# Reading a Minibinder Interface, One Mutant at a Time

The target was a MAM domain-containing glycosylphosphatidylinositol anchor protein 2-like from the clam *Mercenaria mercenaria*, possibly a single domain of it. The binder was a 63-residue minibinder. All structures and all shifts in binding described here came from computation, not from experiment.

Target sequence: MYIYIESSSPRKLGEHASLLSPVLPANRTMCFEFWYYMFGDGSGRLFVFLQNTCTKMETQVFKEAGDKGAQWNKASVTIARDSVPNDYRIVLMADVGATYHGNTAVDDLIIHDGPCQGSHGAPIVG

Starting binder sequence: LPKGLRLFPFVLSFDKENYKGKTFIKEVEVEDEDGDKWLATFRVTVDKNGNLISAVMEKIEKL

Computed backbone of the complex, before any changes:
């Protein structure tokens, strides 16, 4: 079972799609994990933001870009309690790449109390 | 909050022709890591071409 964001026509460069979590409590360390699939020349970017529910300000905590081969990759993102002083939503956003032929899919999105444990290297911006 | 909730463990599907340019409610049964079942209510927005813009989980209720 999975959610995918198709970047084929008629989407245009710079268009995006977002999935938003329920409101999550401030001041608690949490682990957000998911699998992602980014394959094809048109693969754009995949972001995770934390959105302050009051101000709607977003903080980027994950980014991946471009074709990752025909395989699923796992991401594990620790959300430190000090980084979320307000109630927030997790925003998973994908945008369109340059060629309109790539696909981004995500699956198995799970949130846990406490820091991520024993995960393989989560993609981190850079 | 459910322990270990799978936030989006589903294939989101809809009739593109009926929902182009619209926002609508989709209810999906989801499962947490303990195997307990929940009903997730999504608010889904679709662009004029039938492509997903957003899906917001507004409510989750244990079944």
């Amino acid at each position: 079972m999975y959610i995918y964001i198709e970047s084929s026509s008629p989407r245009k460069l710079g268009e995006h799609a977002s999935l938003l979590s329920p409101v999550l409590p401030a001041n608690r360390t949490m682990c957000f994990e998911f699998w992602y699939y980014m394959f094809g020349d048109g693969s754009g970017r995949l972001f995770v933001f934390l959105q302050n529910t009051c101000t709607k300000m977003e903080t980027q905590v994950f980014k991946e870009a471009g074709d990752k081969g025909a395989q699923w990759n796992k991401a594990s993102v620790t959300i430190a309690r000090d980084s979320v002083p307000n109630d927030y939503r997790i925003v998973l956003m994908a945008d369109v790449g340059a060629t309109y032929h790539g696909n981004t899919a995500v699956d198995d999105l799970i949130i846990h109390d406490g820091p991520c444990q024993g995960s393989h290297g989560a993609p981190i911006v850079g | 909050l459910p322990k270990g909730l799978r936030l989006f463990p589903f294939v989101l599907s809809f009739d593109k022709e009926n929902y182009k340019g619209k926002t609508f409610i989709k209810e999906v049964e989801v499962e947490d890591e303990d195997g307990d079942k929940w009903l997730a209510t999504f608010r889904v927005t679709v662009d004029k071409n039938g492509n997903l813009i957003s899906a917001v989980m507004e409510k989750i209720e244990k079944l």

In the starting model, two binder strands paired with two target strands. Binder G4, L5 and L7 shared backbone hydrogen bonds with target I111 and L109, while binder I53, A55 and M57 did the same with target S18 and L20. Around this frame, binder R6 formed a salt bridge with target D108, L1 rested on L24, F10 on I3, and M57 on P22. Binder N49 and N51 lay against target P10 and R11. One awkward spot stood out: binder D47 sat close to target E15, which carries the same charge.

Each mutant below was built on the template, meaning the best design so far.

## 1. F8R/E17D

F8, on the first strand, and E17, in a loop, had no steady contact with the target. R8 brought a positive charge; D17 kept its negative one.

Carrying F8R/E17D, the binder was predicted to form a far weaker interaction with the target than the template did. The template stood. The model gave no reliable placement, so no new contacts could be read. Trading a nonpolar ring for a charge at position 8 was the larger chemical change and may have hurt.

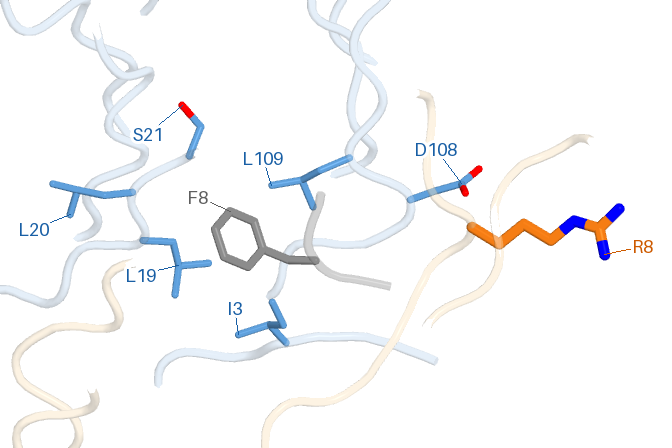
F8R laid onto the earlier design's pose, with the old side chain gray, the new one orange and target residues I3, L19, L20, S21, D108 and L109 blue. In every panel, a dashed line is a polar contact in that particular model; some don't hold up in repeat predictions, and the text doesn't count them.

## 2. K3S/G4F/L7I/N49H

K3 had no steady contact. G4 and L7 paired through their backbones with target I111 and L109, and L7 also touched L109 with its side chain. N49 lay on P10.

Engagement of the target by the K3S/G4F/L7I/N49H variant intensified, by prediction, and all four replacements entered the template. S3 gained backbone pairing with D113, and F4 covered I110 and H112. I7 kept its backbone pairing, and H49 stayed on P10, though L1 lost L24. The large nonpolar ring at position 4 probably suited I110, but the four replacements were not separated.

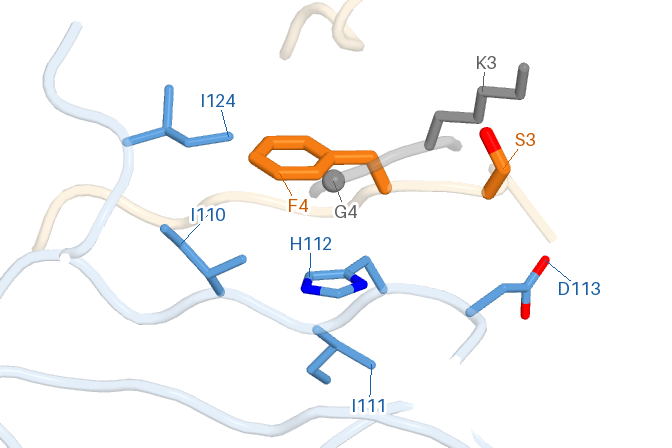
K3S and G4F, with target residues I110, I111, H112, D113 and I124.

## 3. E33Q/N51S/L52F/E58L

E33 had no steady contact in this template. N51 lay on target R11, L52 hydrogen-bonded to R11 through its backbone, and E58 only grazed R89.

Here is the call for E33Q/N51S/L52F/E58L: predicted binding was sharply down, and the template was kept. No trustworthy pose emerged. One possible factor is that E58L removed a negative charge near the positive R89.

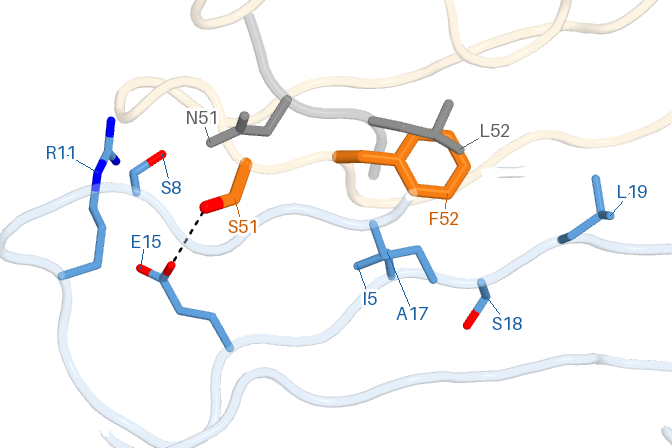
N51S and L52F, with target residues I5, S8, R11, E15, A17, S18 and L19.

## 4. F4V/P9D

F4 covered target I110 and H112. P9, in a loop, touched M1, Y2, I3 and D107.

With F4V/P9D introduced, the predicted affinity of the binder for the target fell, and the template did not change. V4 kept H112 but lost I110, and D9 only brushed M1. New contacts from V11 to M1, F42 to L19 and L52 to A17 did not make up for this. The smaller V probably covered less nonpolar surface than F.

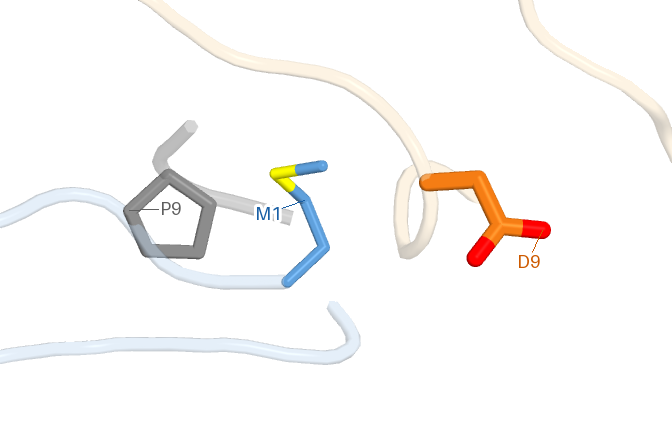
P9D, with the old binder laid onto the new pose and target residue M1.

## 5. L5Q/F8S/L12H/H49K

L5 packed against target P22 and I111 and paired with I111 through its backbone. F8 grazed D107 and D108, L12 sat on I3, and H49 on P10.

L5Q/F8S/L12H/H49K in the binder was expected to lower affinity for the target by a wide margin, so the template remained. The modelled pose was too uncertain to show contacts. Three nonpolar side chains had become polar, a likely poor match for neighbors such as I3 and I111.

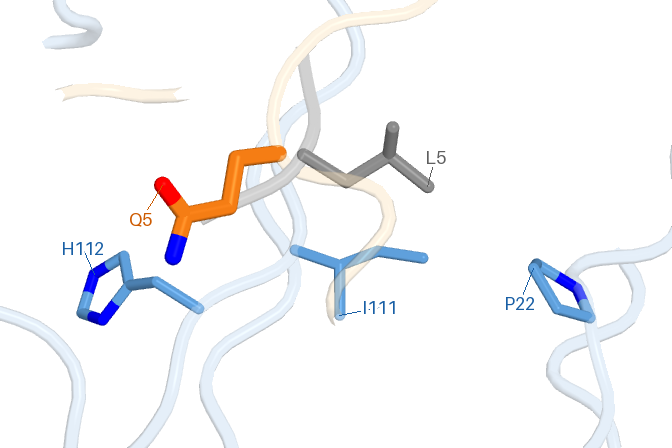
L5Q laid onto the earlier design's pose, with target residues P22, I111 and H112.

## 6. F8Y/F10L

F8 still only grazed target D107 and D108. F10 packed on M1.

The binder bearing F8Y/F10L was predicted to stick to the target better than the template, and both replacements were carried forward. Y8 now packed on D108, L10 reached both M1 and I3, and L1 regained L24. Y keeps an aromatic ring while adding a polar group, which may have suited the acidic D108.

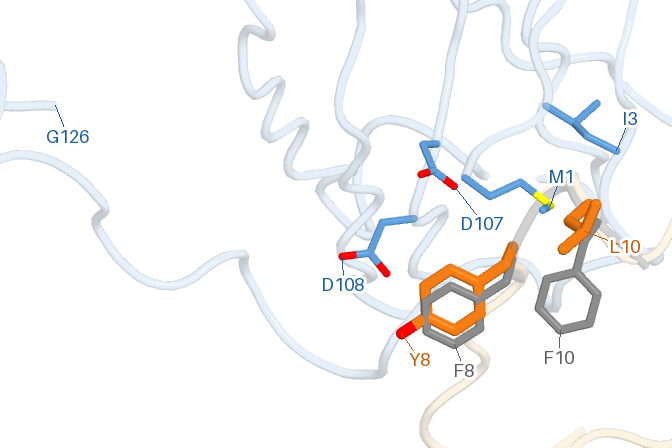
F8Y and F10L, with target residues M1, I3, D107, D108 and G126.

## 7. L1Q/L10N

L1 packed on target P22 and L24, and L10 on M1 and I3.

Carrying L1Q/L10N, the binder was modelled as holding the target far more weakly than the template, which stayed in place. Q1 made no steady contact, and N10 kept M1 but lost I3. L5 also lost its packing on P22 and I111, and P9 its touch on D107. Polar amides were probably poor substitutes for L against these largely nonpolar neighbors.

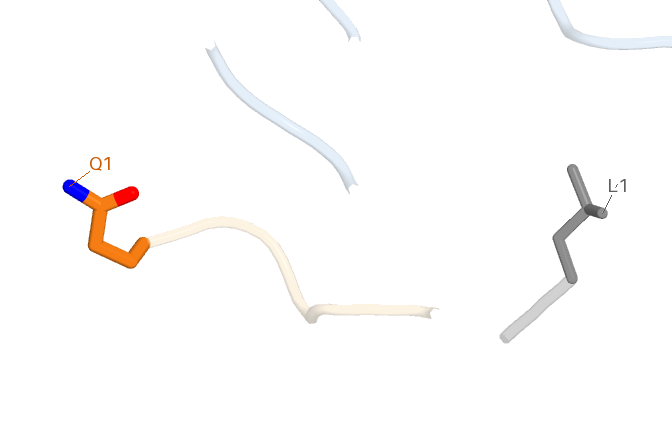
L1Q, with the old binder laid onto the new pose; no target residue is close enough to be drawn.

## 8. L1Y/V11S

L1 packed on target P22 and L24. V11 had no steady contact.

Engagement of the target by the L1Y/V11S variant waned markedly in the prediction, and the template was retained. Y1 moved to P25 and hydrogen-bonded to R28, while S11 still touched nothing steadily. Y8 gained M1 and L12 gained I3, but L5 lost P22 and I111. The new hydrogen bond may not have repaid the lost nonpolar packing.

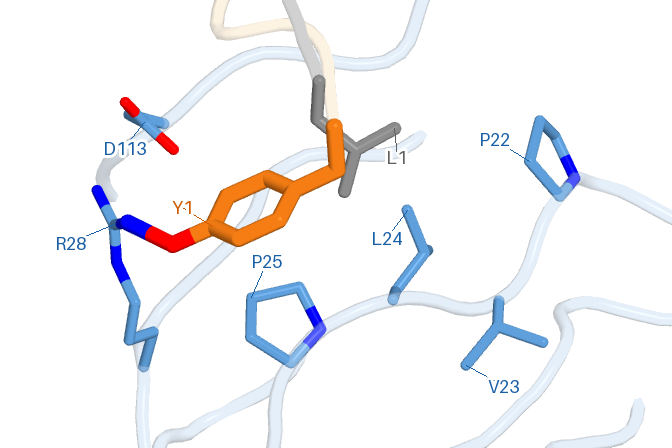
L1Y, with target residues P22, V23, L24, P25, R28 and D113.

## 9. F4N/L12E/I53E/A55T

F4 covered target I110 and H112, and L12 grazed L19. I53 paired through its backbone with S18, and A55 with S18 and L20.

Here is the call for F4N/L12E/I53E/A55T: predicted binding was far down. The template was unchanged. No dependable contacts could be assigned. Two nonpolar residues had become acids and F4 a polar amide, which plausibly weakened the nonpolar part of the interface.

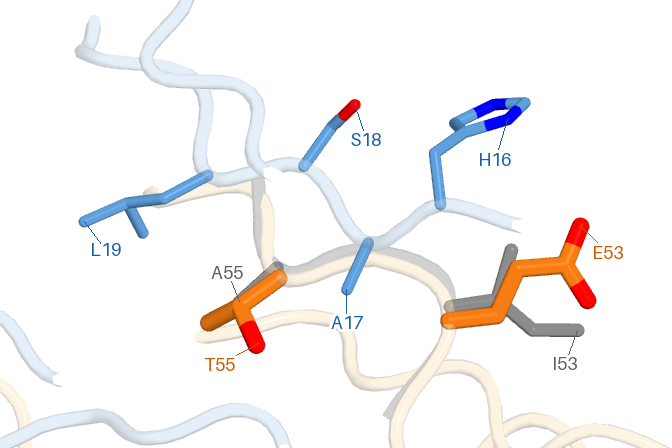
I53E and A55T, with target residues H16, A17, S18 and L19.

## 10. L5M/I60L

L5 packed on target P22 and I111 and paired with I111 through its backbone. I60 grazed P22.

With L5M/I60L introduced, the binder's affinity for the target fell steeply, according to the model, and the template held its place. M5 kept P22 and the backbone pairing but lost its side-chain packing on I111. L60 lost its faint touch. Both replacements were nonpolar, and these modest losses do not fully explain so large a drop.

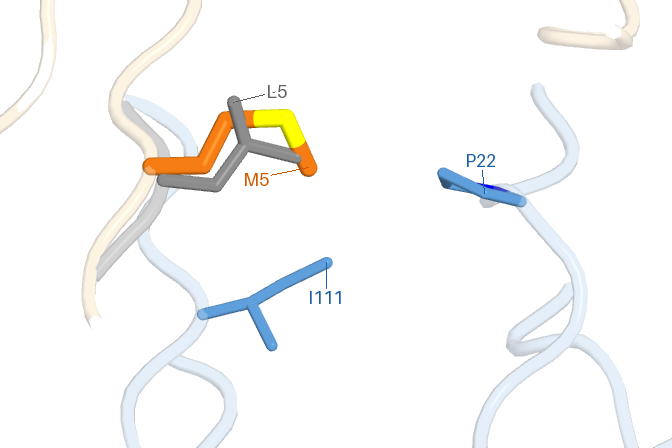
L5M, with target residues P22 and I111.

## 11. L1M/R6L/H49N/M57K

L1 packed on target P22 and L24. R6 held a salt bridge with D108 and lay on I110, and H49 sat on P10. M57 touched P22 and made backbone hydrogen bonds with L20 and R89.

L1M/R6L/H49N/M57K in the binder was expected to lower affinity for the target greatly, and the template was kept. The model settled on no clear pose. R6L removed the positive charge that had faced D108, a likely cost, though four replacements came together.

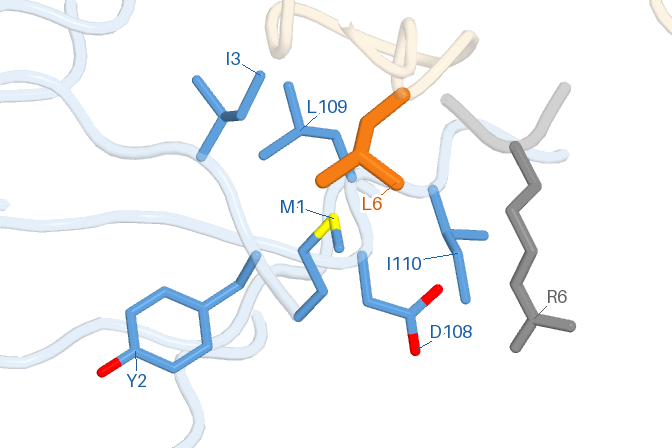
R6L laid onto the earlier design's pose, with target residues M1, Y2, I3, D108, L109 and I110.

## 12. L5V/V56H

L5 packed on target P22 and I111 as well as pairing with I111. V56, on the last strand, packed on L20.

The binder bearing L5V/V56H was predicted to stick to the target much worse than the template, which therefore stood. Its contacts could not be read with confidence. V is smaller than L and may have filled less space beside P22 and I111, but V56H could also have contributed.

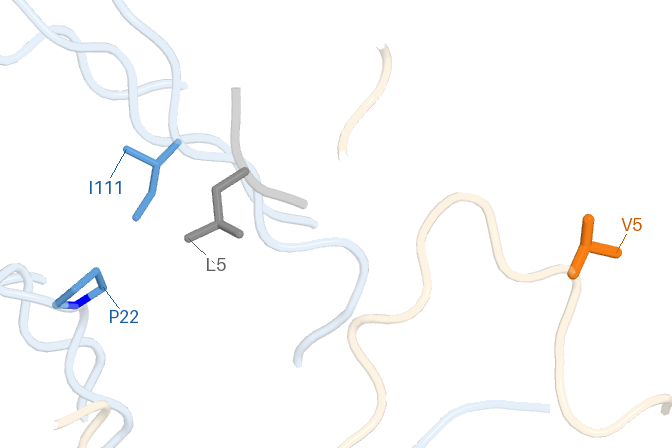
L5V laid onto the earlier design's pose, with target residues P22 and I111.

## 13. L1R/R6L/P9N/I53L

L1 packed on target P22 and L24, and R6 paired with D108 while lying on I110. P9 touched I3, V106, D107 and L109, and I53 paired with S18 through its backbone.

Carrying L1R/R6L/P9N/I53L, the binder was predicted to interact far more weakly than the template, which did not change. R1 barely met D113, L6 barely met L109, and N9 kept only a contact with M1. L53 preserved the backbone pairing and F42 gained L19, but S3 lost its pairing with D113 and F4 lost I110. Losing the charge pair with D108 was probably part of the cost.

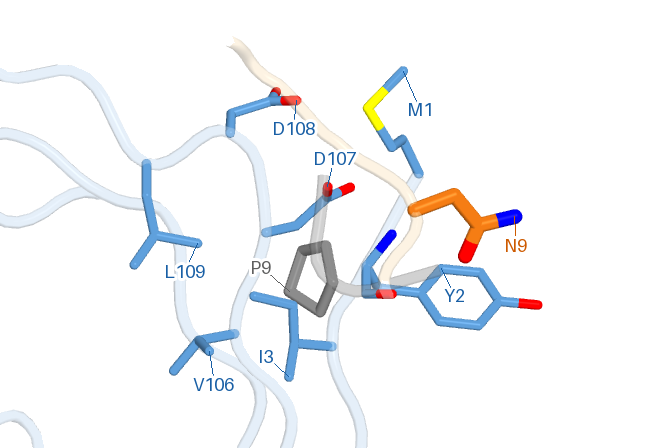
P9N, with target residues M1, Y2, I3, V106, D107, D108 and L109.

## 14. I53V/S54E/M57I/I60T

I53 paired with target S18, and S54 grazed it. M57 packed on P22 with backbone hydrogen bonds to L20 and R89. I60 grazed P22.

Engagement of the target by the I53V/S54E/M57I/I60T variant waned strongly, as computed, and the template remained. V53 and I57 kept their backbone bonds, I57 even added packing on L19 and S21, and E54 reached L20. T60 lost its touch. P9 gained M1, but L5 lost P22 and I111, and Y8 lost D108. Placing the charged E54 against nonpolar L20 may have been unfavorable.

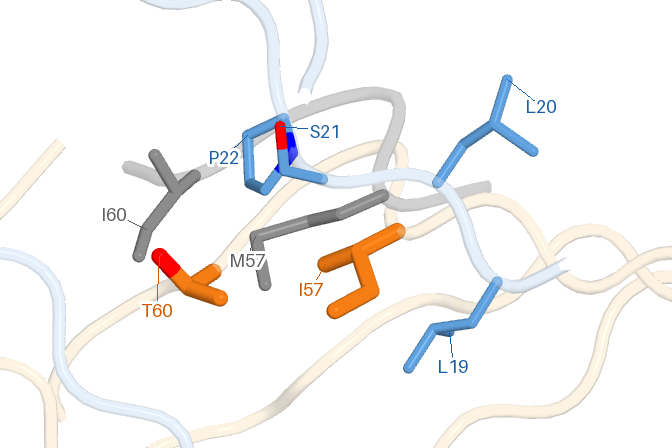
M57I and I60T, with target residues L19, L20, S21 and P22.

## 15. L10W/N51D

L10 packed on target M1 and I3. N51 lay on R11.

Here is the call for L10W/N51D: binding was predicted to be far down, leaving the template as it was. D51 did form a salt bridge with R11, yet W10 barely touched M1 and lost I3. The much larger W may not have fitted where L had sat.

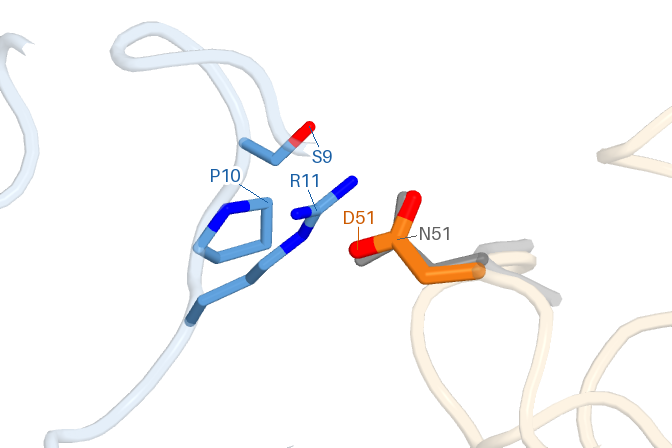
N51D, with target residues S9, P10 and R11.

## 16. V11S/K37P

Neither V11, in a loop, nor K37, on the third strand, had a steady contact with the target.

With V11S/K37P introduced, the predicted affinity of the binder for the target rose, and both replacements joined the template. Neither new residue touched the target steadily. Elsewhere, S3 packed on D113, Y8 added M1 and L12 gained I3, while L1 lost L24 and L5 lost its side-chain packing on P22 and I111. These mixed changes do not explain the gain.

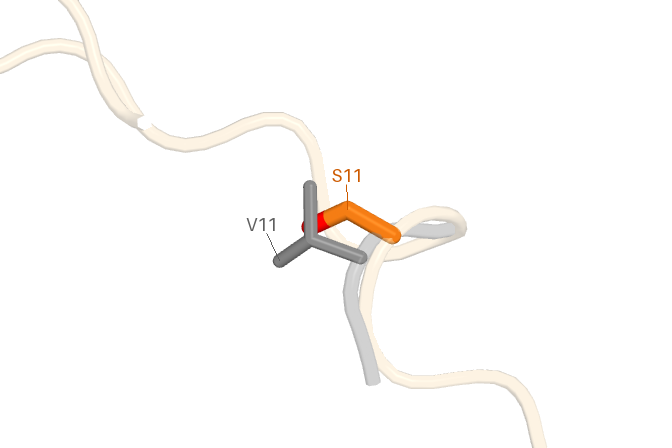
V11S; no target residue is close enough to be drawn.

## 17. F4Q/L12F/L52K/I53T

F4 covered target I110 and H112, and L12 packed on I3. L52 touched A17 and hydrogen-bonded to R11 through its backbone. I53 paired with S18.

F4Q/L12F/L52K/I53T in the binder was expected to lower affinity for the target severely, and the template was retained. The whole pose shifted. Q4 kept only I110, F12 barely touched E6, and K52 moved to H16. T53 paired with both H16 and S18, K16 formed a salt bridge with E15 and packed on S7, and F42 gained L19. S3 lost D113 and Y8 lost D108. Replacing F4 with a polar amide probably weakened the nonpolar packing.

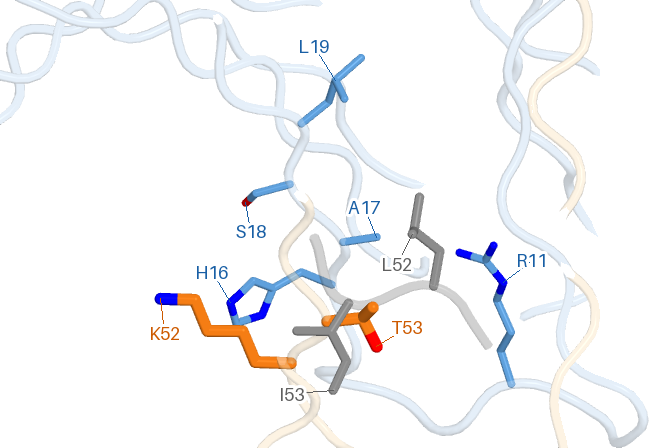
L52K and I53T, with target residues R11, H16, A17, S18 and L19.

## 18. L5H/R6N

L5 now met target I111 through backbone pairing alone. R6 kept its salt bridge with D108 and its packing on I110.

The binder bearing L5H/R6N was predicted to stick to the target far worse than the template, which was left as it stood. No firm pose was available to inspect. N carries no charge, so it could not have replaced R6 in the salt bridge with D108.

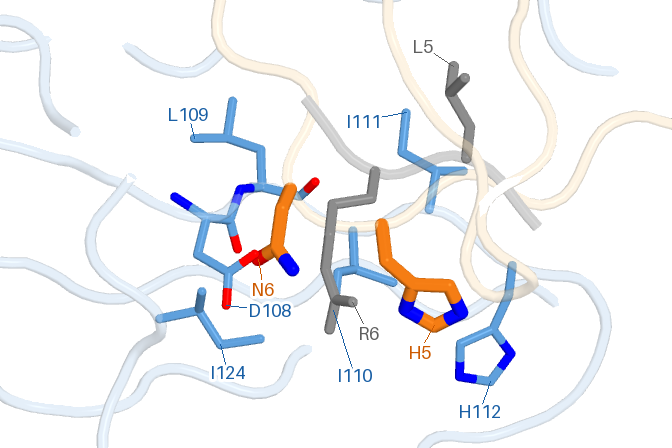
L5H and R6N laid onto the earlier design's pose, with target residues D108, L109, I110, I111, H112 and I124.

## 19. L1D/L10K

L1 packed on target P22, and L10 on M1.

Carrying L1D/L10K, the binder was predicted to form a much weaker interaction than the template, which was kept. D1 only grazed R28, while K10 stayed on M1. Y8 lost M1, P9 lost Y2, and L52 lost A17. Charged side chains were probably a poor match for the nonpolar P22 and M1.

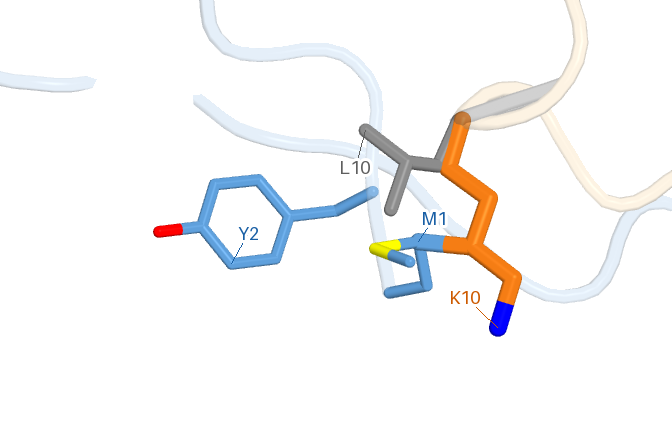
L10K, with target residues M1 and Y2.

## The final design and its lessons

The best design was the template from mutant 16, carrying K3S, G4F, L7I, F8Y, F10L, V11S, K37P and N49H. It was predicted to bind far better than the starting binder.

Final binder sequence: LPSFLRIYPLSLSFDKENYKGKTFIKEVEVEDEDGDPWLATFRVTVDKHGNLISAVMEKIEKL

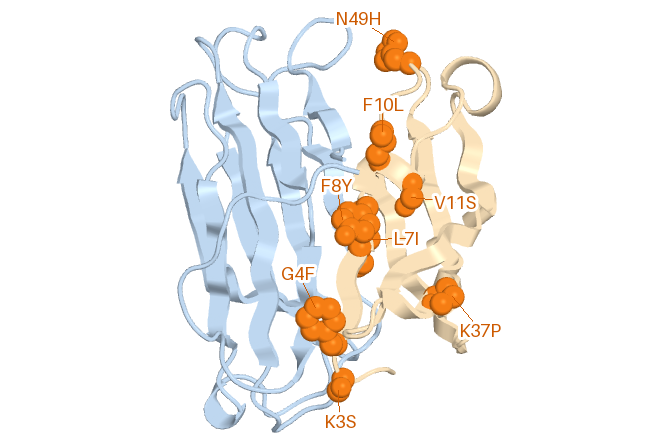
The whole final complex, with the target pale blue, the binder pale orange and the side chains that differ from the start shown as orange spheres.

The predictions favored a binder that kept both strand pairings, to target L109 and I111 on one side and to S18 and L20 on the other. Pairing alone was not enough: mutants with V, L or T at position 53 kept it and still fell, always alongside other replacements.

On the first strand, position 4 favored a large aromatic over V, N or Q, to cover I110 and H112. Position 5 favored L; Q, M, V and H all appeared in weaker mutants. Position 6 favored a positive charge facing D108, since both L and N coincided with large drops. At position 8, Y was favored, while R and S were not.

In the loops, position 1 favored L near P22, and Q, Y, M, R and D all accompanied losses. The case against Y is a little stronger, because its partner V11S later appeared in an improved mutant. Position 9 favored P over D or N. Position 10 favored a mid-sized nonpolar side chain beside M1, with N, K and W all in weaker mutants.

On the last strand, V56 on L20 and M57 on P22 were best left alone, though their replacements were never tested singly. The predictions advise against polar or charged side chains in the nonpolar spots, and against trusting one new polar contact to rescue a design: the bonds to R28 and R11 did not. Binder D47 near target E15 remains an untested like-charge pair. Because every mutant combined replacements, each lesson is a lead to test singly, not a settled rule.